User: What chemical problem does this site on GTPase activating protein homolog 4 (mgp4), from Dictyostelium discoideum, pose for a nanobody?

Target: IPIEEIMFKQKSKFPNLDIPYILVLLVNLIKKLDNGMGMKTEGIFRIPGHTSEVNALKKLINEQGEYQFPPDLYSIHPIASLLKLWLREMPQPLIPNYVYDKSLECQSIEEFIVFFKFLPASNQKIITYLAGFLNELVQPDNVVTSKMNLDNVAMVFAPSFLRCDSQDMILANVDREKTLVKLIIEGYLKLS

Starting nanobody: EVQLVESGGGLVQPGGSLRLSCAASGFTFSDYAMGWFRQAPGQEREFVAFITWSGGSTDYSDSAKGRFTISRDNAKNTVYLQMNSLKPEDTGVYFCAASRDYYTEGDYYDYWGQGTQVTVSS

Model: A binder must cover exposed nonpolar residues, including the target's Pro48, Ile170 and Leu171, while accommodating charges of both signs at Arg46, Lys84, Arg88, Glu89 and Glu177. Every structure and binding outcome here is computed rather than measured. Numbering runs sequentially along each chain, without an antibody scheme.

User: The first trial is Thr28Arg + Tyr108Phe. Binder Thr28 in CDR1 has no stable contact, while Tyr108 in CDR3 rests against target Arg88 and Glu89, hydrogen bonding to the latter. True or false: this costs some binding.

Model: False; it gains predicted binding and becomes the current lead. Phe108 keeps both neighbours without the hydrogen bond, so the hydroxyl appears dispensable. Arg28 finds no lasting partner in this model. The contacts do not explain the gain, and neither substitution can be credited alone.

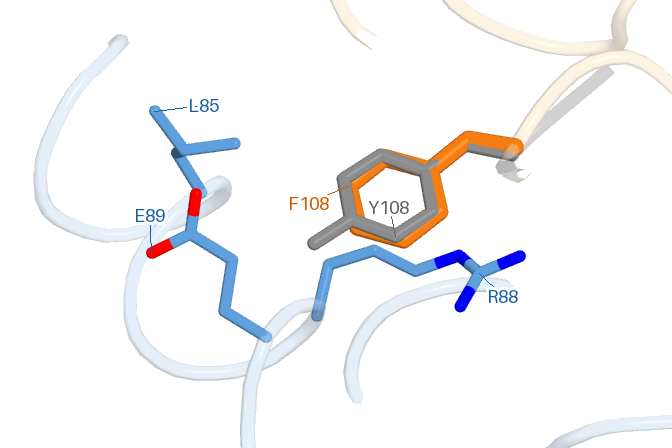
Tyr108Phe is shown with the old side chain gray, the new one orange, and target Leu85, Arg88 and Glu89 blue. In every panel, a dashed line is a polar contact in that particular model; some don't hold up in repeat predictions, and the text doesn't count them.

User: Binder Asp110 in CDR3 touches target Ile170 and hydrogen bonds through its backbone to Gln167. What's the effect of Asp110Thr?

Model: Negative, by a large predicted margin, so the current lead stays. Thr110 still meets Ile170, but the backbone bond disappears, and binder Val2 and Tyr111 leave target Leu171. Binder Tyr102 also changes hydrogen bond partners. Threonine branches next to the backbone, which may distort this stretch of the loop.

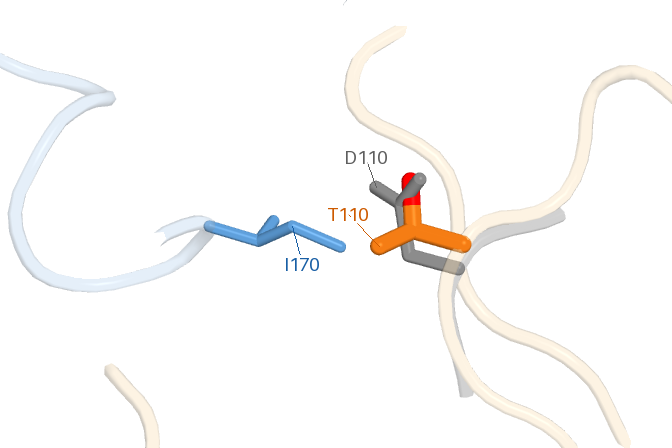
Asp110Thr is shown beside target Ile170.

User: In CDR2, binder Phe50 lies against target Pro48 and Ser54 has no regular partner; Asp110 meets target Gln167 and Ile170. Does Phe50Tyr + Ser54Asp + Asp110Glu raise, lower or preserve binding?

Model: It lowers predicted binding and is not kept. Tyr50 and Glu110 retain the old contacts, and Asp54 forms a salt bridge with target Arg46. However, binder Asp31 approaches the like charge of target Asp175, and binder Val2 and Tyr111 lose their packing against Leu171. These shifts may outweigh the bridge, though their source is unresolved.

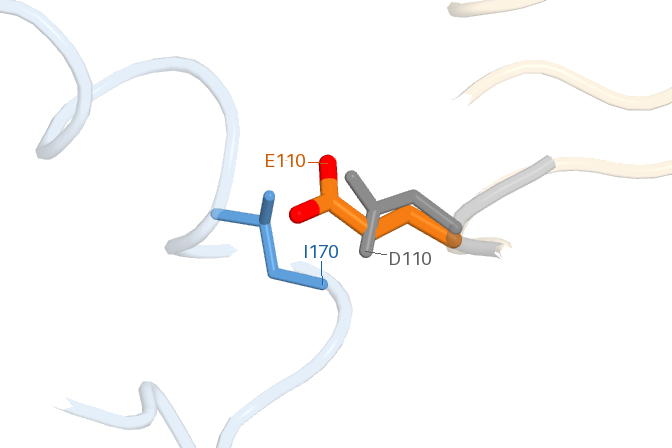
Asp110Glu is shown beside target Ile170.

User: Binder Glu105 in CDR3 makes no persistent contact. Predict the outcome of Glu105Gln on complex formation.

Model: Complex formation is predicted to be slightly favoured, and this becomes the current lead. Gln105 hydrogen bonds to target Glu89. A neutral amide can donate a hydrogen bond to a carboxylate that glutamate would repel, which plausibly explains the small gain.

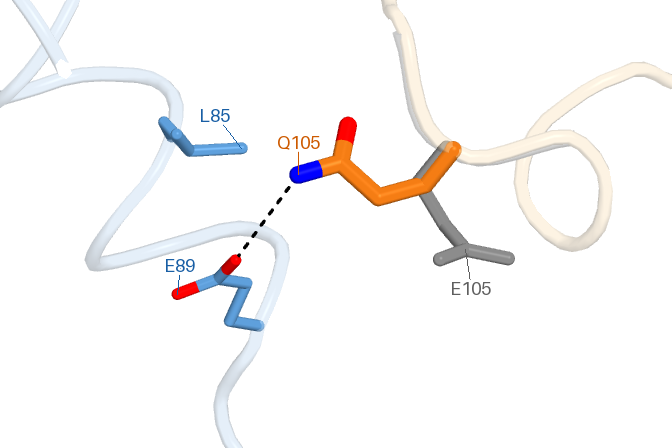
Glu105Gln is shown with target Leu85 and Glu89.

User: In the current lead, binder Arg28 now forms a salt bridge with target Asp175, Gln105 bonds to target Glu89, and Asp107 has no stable partner. Evaluate Arg28Thr + Gln105Glu + Asp107Glu: better binder, worse binder, or equivalent?

Model: A worse binder, as modelled, so the current lead stands. Thr28 loses the bridge and Glu107 remains unengaged. Glu105 pairs with target Lys58 but sits near the negative Glu89. Both the lost bridge and that repulsion could contribute.

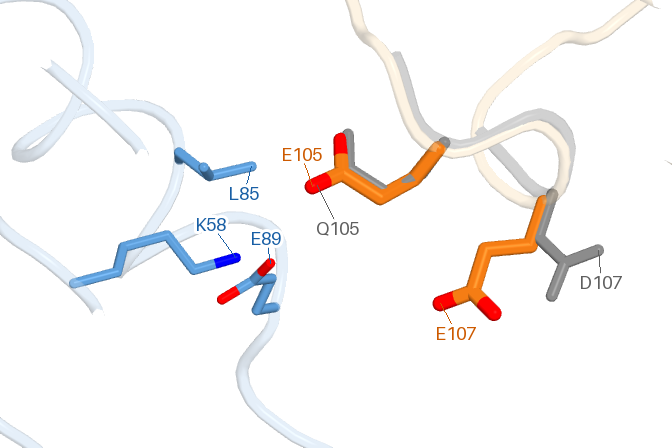
Gln105Glu + Asp107Glu is shown with target Lys58, Leu85 and Glu89.

User: Binder Tyr103 in CDR3 leans on target Arg88, while binder Arg28 and Gln105 engage Asp175 and Glu89. True or false: Arg28Thr + Tyr103Trp + Gln105Glu costs some binding.

Model: True, predicted binding is lost, and the set is dropped. Trp103 spreads across target Lys84, Leu85 and Arg88, but neither Thr28 nor Glu105 holds a contact. The broader ring may fail to repay the missing polar interactions; its own effect is not isolated.

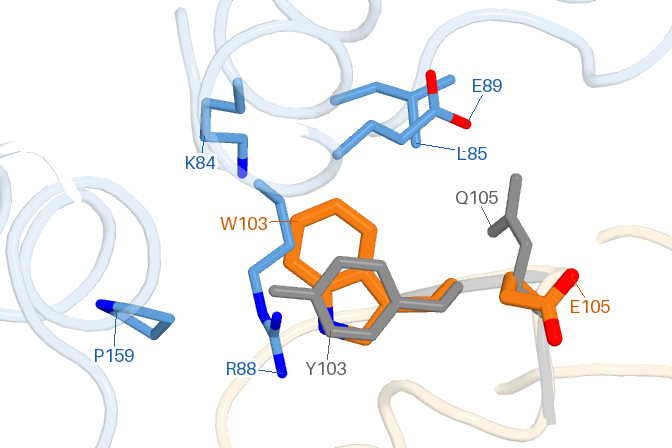
Tyr103Trp + Gln105Glu is shown with target Lys84, Leu85, Arg88 and Glu89.

User: Binder Phe50 and Ser57 both touch target Pro48, and Ser30 has no consistent contact. What does Ser30Asp + Phe50Tyr + Ser57Asp do to binding?

Model: Negative, in the prediction, so nothing carries forward. Asp57 bridges to target Arg46 and touches Ile47 and Pro48, Tyr50 stays on Pro48, and Asp30 is unpaired. Meanwhile, binder Trp53 leaves Arg46, binder Tyr111 leaves Ile170, and binder Glu1 nears the like charge of target Asp168. Those changes may cost more than the bridge supplies.

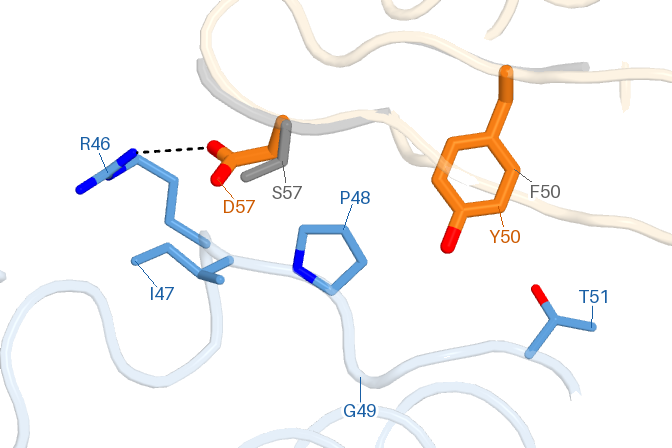
Phe50Tyr + Ser57Asp is shown with target Arg46, Ile47 and Pro48.

User: Binder Arg28 pairs with target Asp175, and Phe50 covers target Pro48. Indicate whether Arg28Thr + Phe50Tyr raises, lowers or preserves binding.

Model: It lowers computed binding, leaving the current lead in place. Tyr50 keeps the proline contact, whereas Thr28 gives up the salt bridge. Losing arginine is the likelier cause, since the other trials that remove it also fall behind, although none removes it alone.

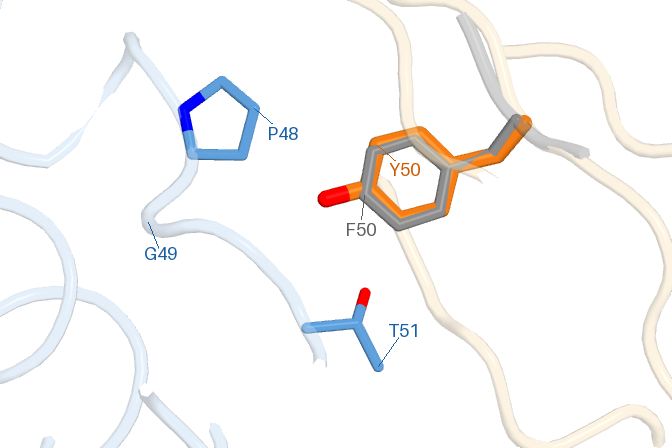
Phe50Tyr is shown with target Pro48, Gly49 and Thr51.

User: Binder Gly55 lacks a stable contact, while Phe50 and Ser57 meet target Pro48. Predict how Phe50Tyr + Gly55Ser + Ser57Asp affects complex formation.

Model: It is predicted to leave complex formation about the same, and is not adopted. Ser55 hydrogen bonds to target Arg46, and Tyr50 and Asp57 stay against Pro48. Binder Trp53 loses its Arg46 contact and binder Tyr102 loses a hydrogen bond to Lys84, so gains and losses may cancel.

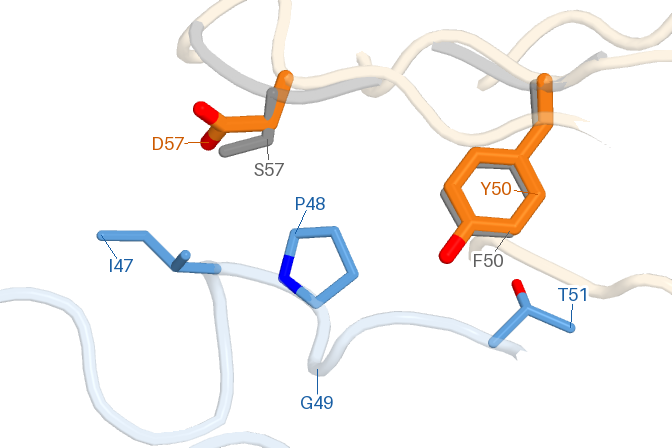
Phe50Tyr + Ser57Asp is shown with target Ile47, Pro48, Gly49 and Thr51.

User: Binder Tyr32 in CDR1 rests on target Leu171, and Gly55 is unengaged. Evaluate Tyr32Trp + Gly55Arg: better, worse or equivalent?

Model: A better binder by prediction, and it becomes the current lead. Trp32 keeps the Leu171 contact, while Arg55 finds no regular partner. Binder Tyr102 settles against target Ser81 and gives up its hydrogen bond to Lys84. The larger indole may cover the leucine more fully, but this trial cannot separate the two substitutions.

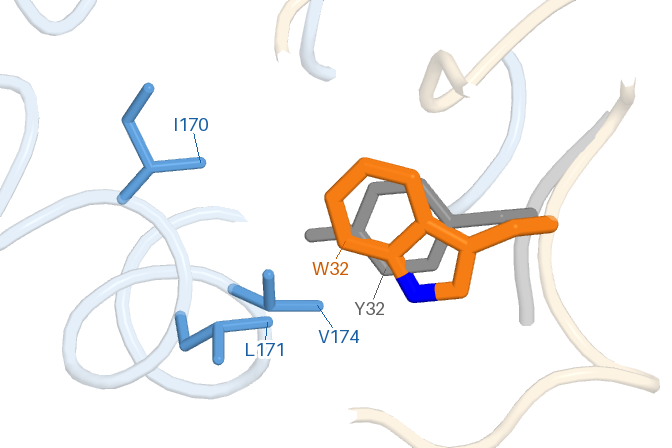
Tyr32Trp is shown with target Ile170, Leu171 and Val174.

User: Binder Phe50 still lies on target Pro48. True or false: Phe50Tyr alone costs some binding.

Model: False; predicted binding is retained, though the current lead keeps phenylalanine. Tyr50 also lies on Pro48, suggesting that either aromatic face suits the proline ring. Some contacts elsewhere lapse without a clear penalty, including the bridge from binder Arg100 to target Glu177.

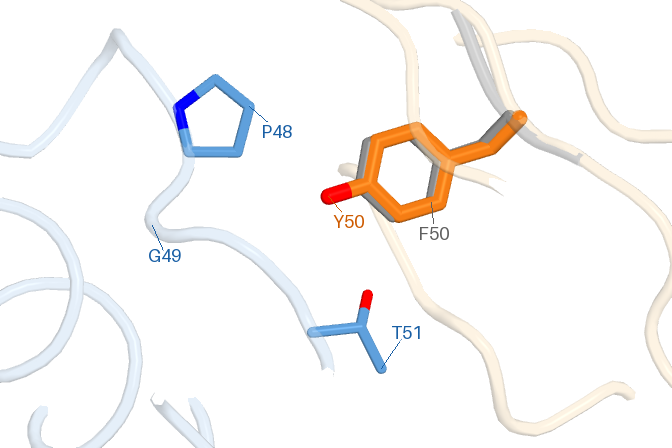
Phe50Tyr is shown near target Pro48, Gly49 and Thr51.

User: With binder Phe50 on target Pro48 and binder Arg55 unpaired, what's the effect of Phe50Tyr + Arg55Ser?

Model: Neutral, as computed, so the current lead is unchanged. Tyr50 keeps Pro48, Ser55 has no lasting contact, and binder Ser54 gains a hydrogen bond to target Arg46. Arg55 thus seems dispensable, which points indirectly to Trp32 as the source of their joint gain.

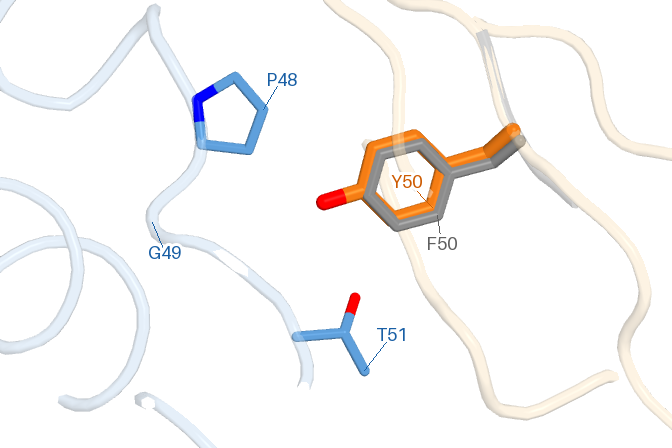
Target Pro48, Gly49 and Thr51 are drawn around Phe50Tyr.

User: Binder Asp110 touches target Ile170 and bonds through its backbone to Gln167. Does Asp110Ser raise, lower or preserve binding?

Model: It preserves predicted binding, without displacing the current lead. Ser110 keeps both interactions, so the negative charge appears unnecessary. Aspartate, glutamate and serine all maintain the backbone bond, supporting the inference that threonine's difficulty is its branched shape.

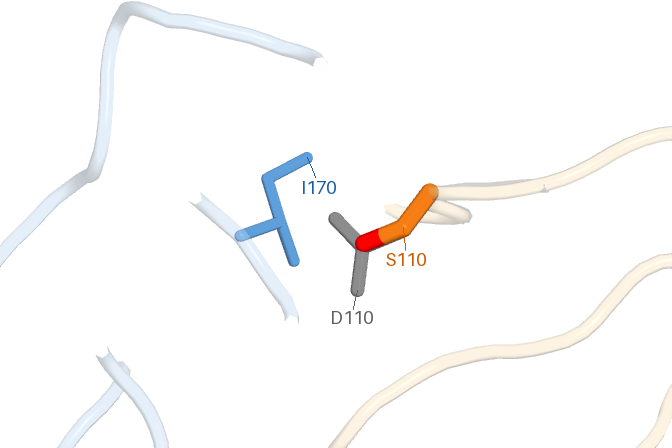
Asp110Ser is shown beside target Ile170.

User: Binder Ser30 has no stable partner, and Ser57 touches target Pro48. Predict the outcome of Ser30Asp + Ser57Glu on complex formation.

Model: Complex formation is predicted to be essentially unaffected, and the current lead stays. Glu57 bridges to target Arg46 and touches Ile47 and Pro48, while Asp30 remains unpaired. Binder Gln105 loses its bond to target Glu89, which may offset the new bridge.

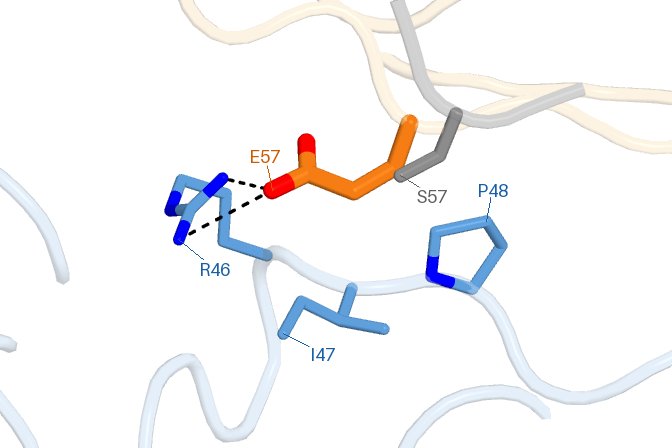
Ser57Glu is shown with target Arg46, Ile47 and Pro48.

User: Which design comes out best overall?

Model: The lead from the tenth trial, carrying Thr28Arg + Tyr32Trp + Gly55Arg + Glu105Gln + Tyr108Phe. It is predicted to bind far better than the start, with a confidently modelled interface.

Final nanobody: EVQLVESGGGLVQPGGSLRLSCAASGFRFSDWAMGWFRQAPGQEREFVAFITWSRGSTDYSDSAKGRFTISRDNAKNTVYLQMNSLKPEDTGVYFCAASRDYYTQGDFYDYWGQGTQVTVSS

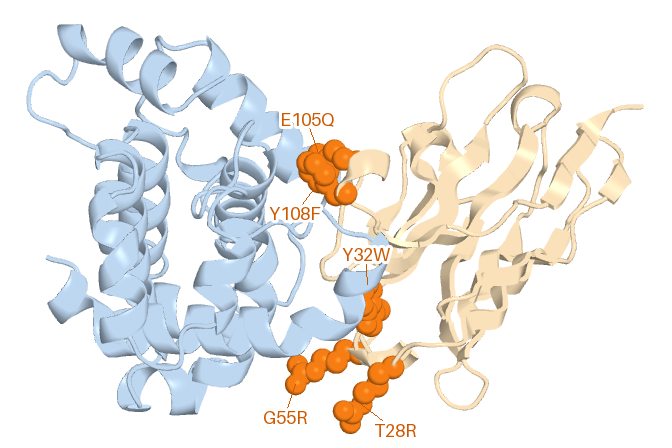
The whole final complex is shown with the target pale blue, the binder pale orange, and side chains that differ from the start as orange spheres.

User: What does this target want from a binder?

Model: The predictions favour aromatic cover for its nonpolar patches. Binder Phe27, Trp32 and Tyr111 gather on target Leu171, phenylalanine or tyrosine at binder position 50 covers Pro48, and binder Tyr103 and Phe108 lie along Arg88. Binder Asp59, Asp101 and Tyr102 make polar contacts with target Thr51, Lys84 and Ser81, respectively, though no trial varies them.

Near the target's acids, the models favour a neutral donor at binder position 105, slightly, and probably arginine at 28. Position 110 accepts aspartate or serine, with the backbone bond to target Gln167 intact. The predictions argue against threonine there, against placing acid beside acid, and against loosening the packing around target Ile170 and Leu171. Designs that add a salt bridge to target Arg46 show no net predicted gain.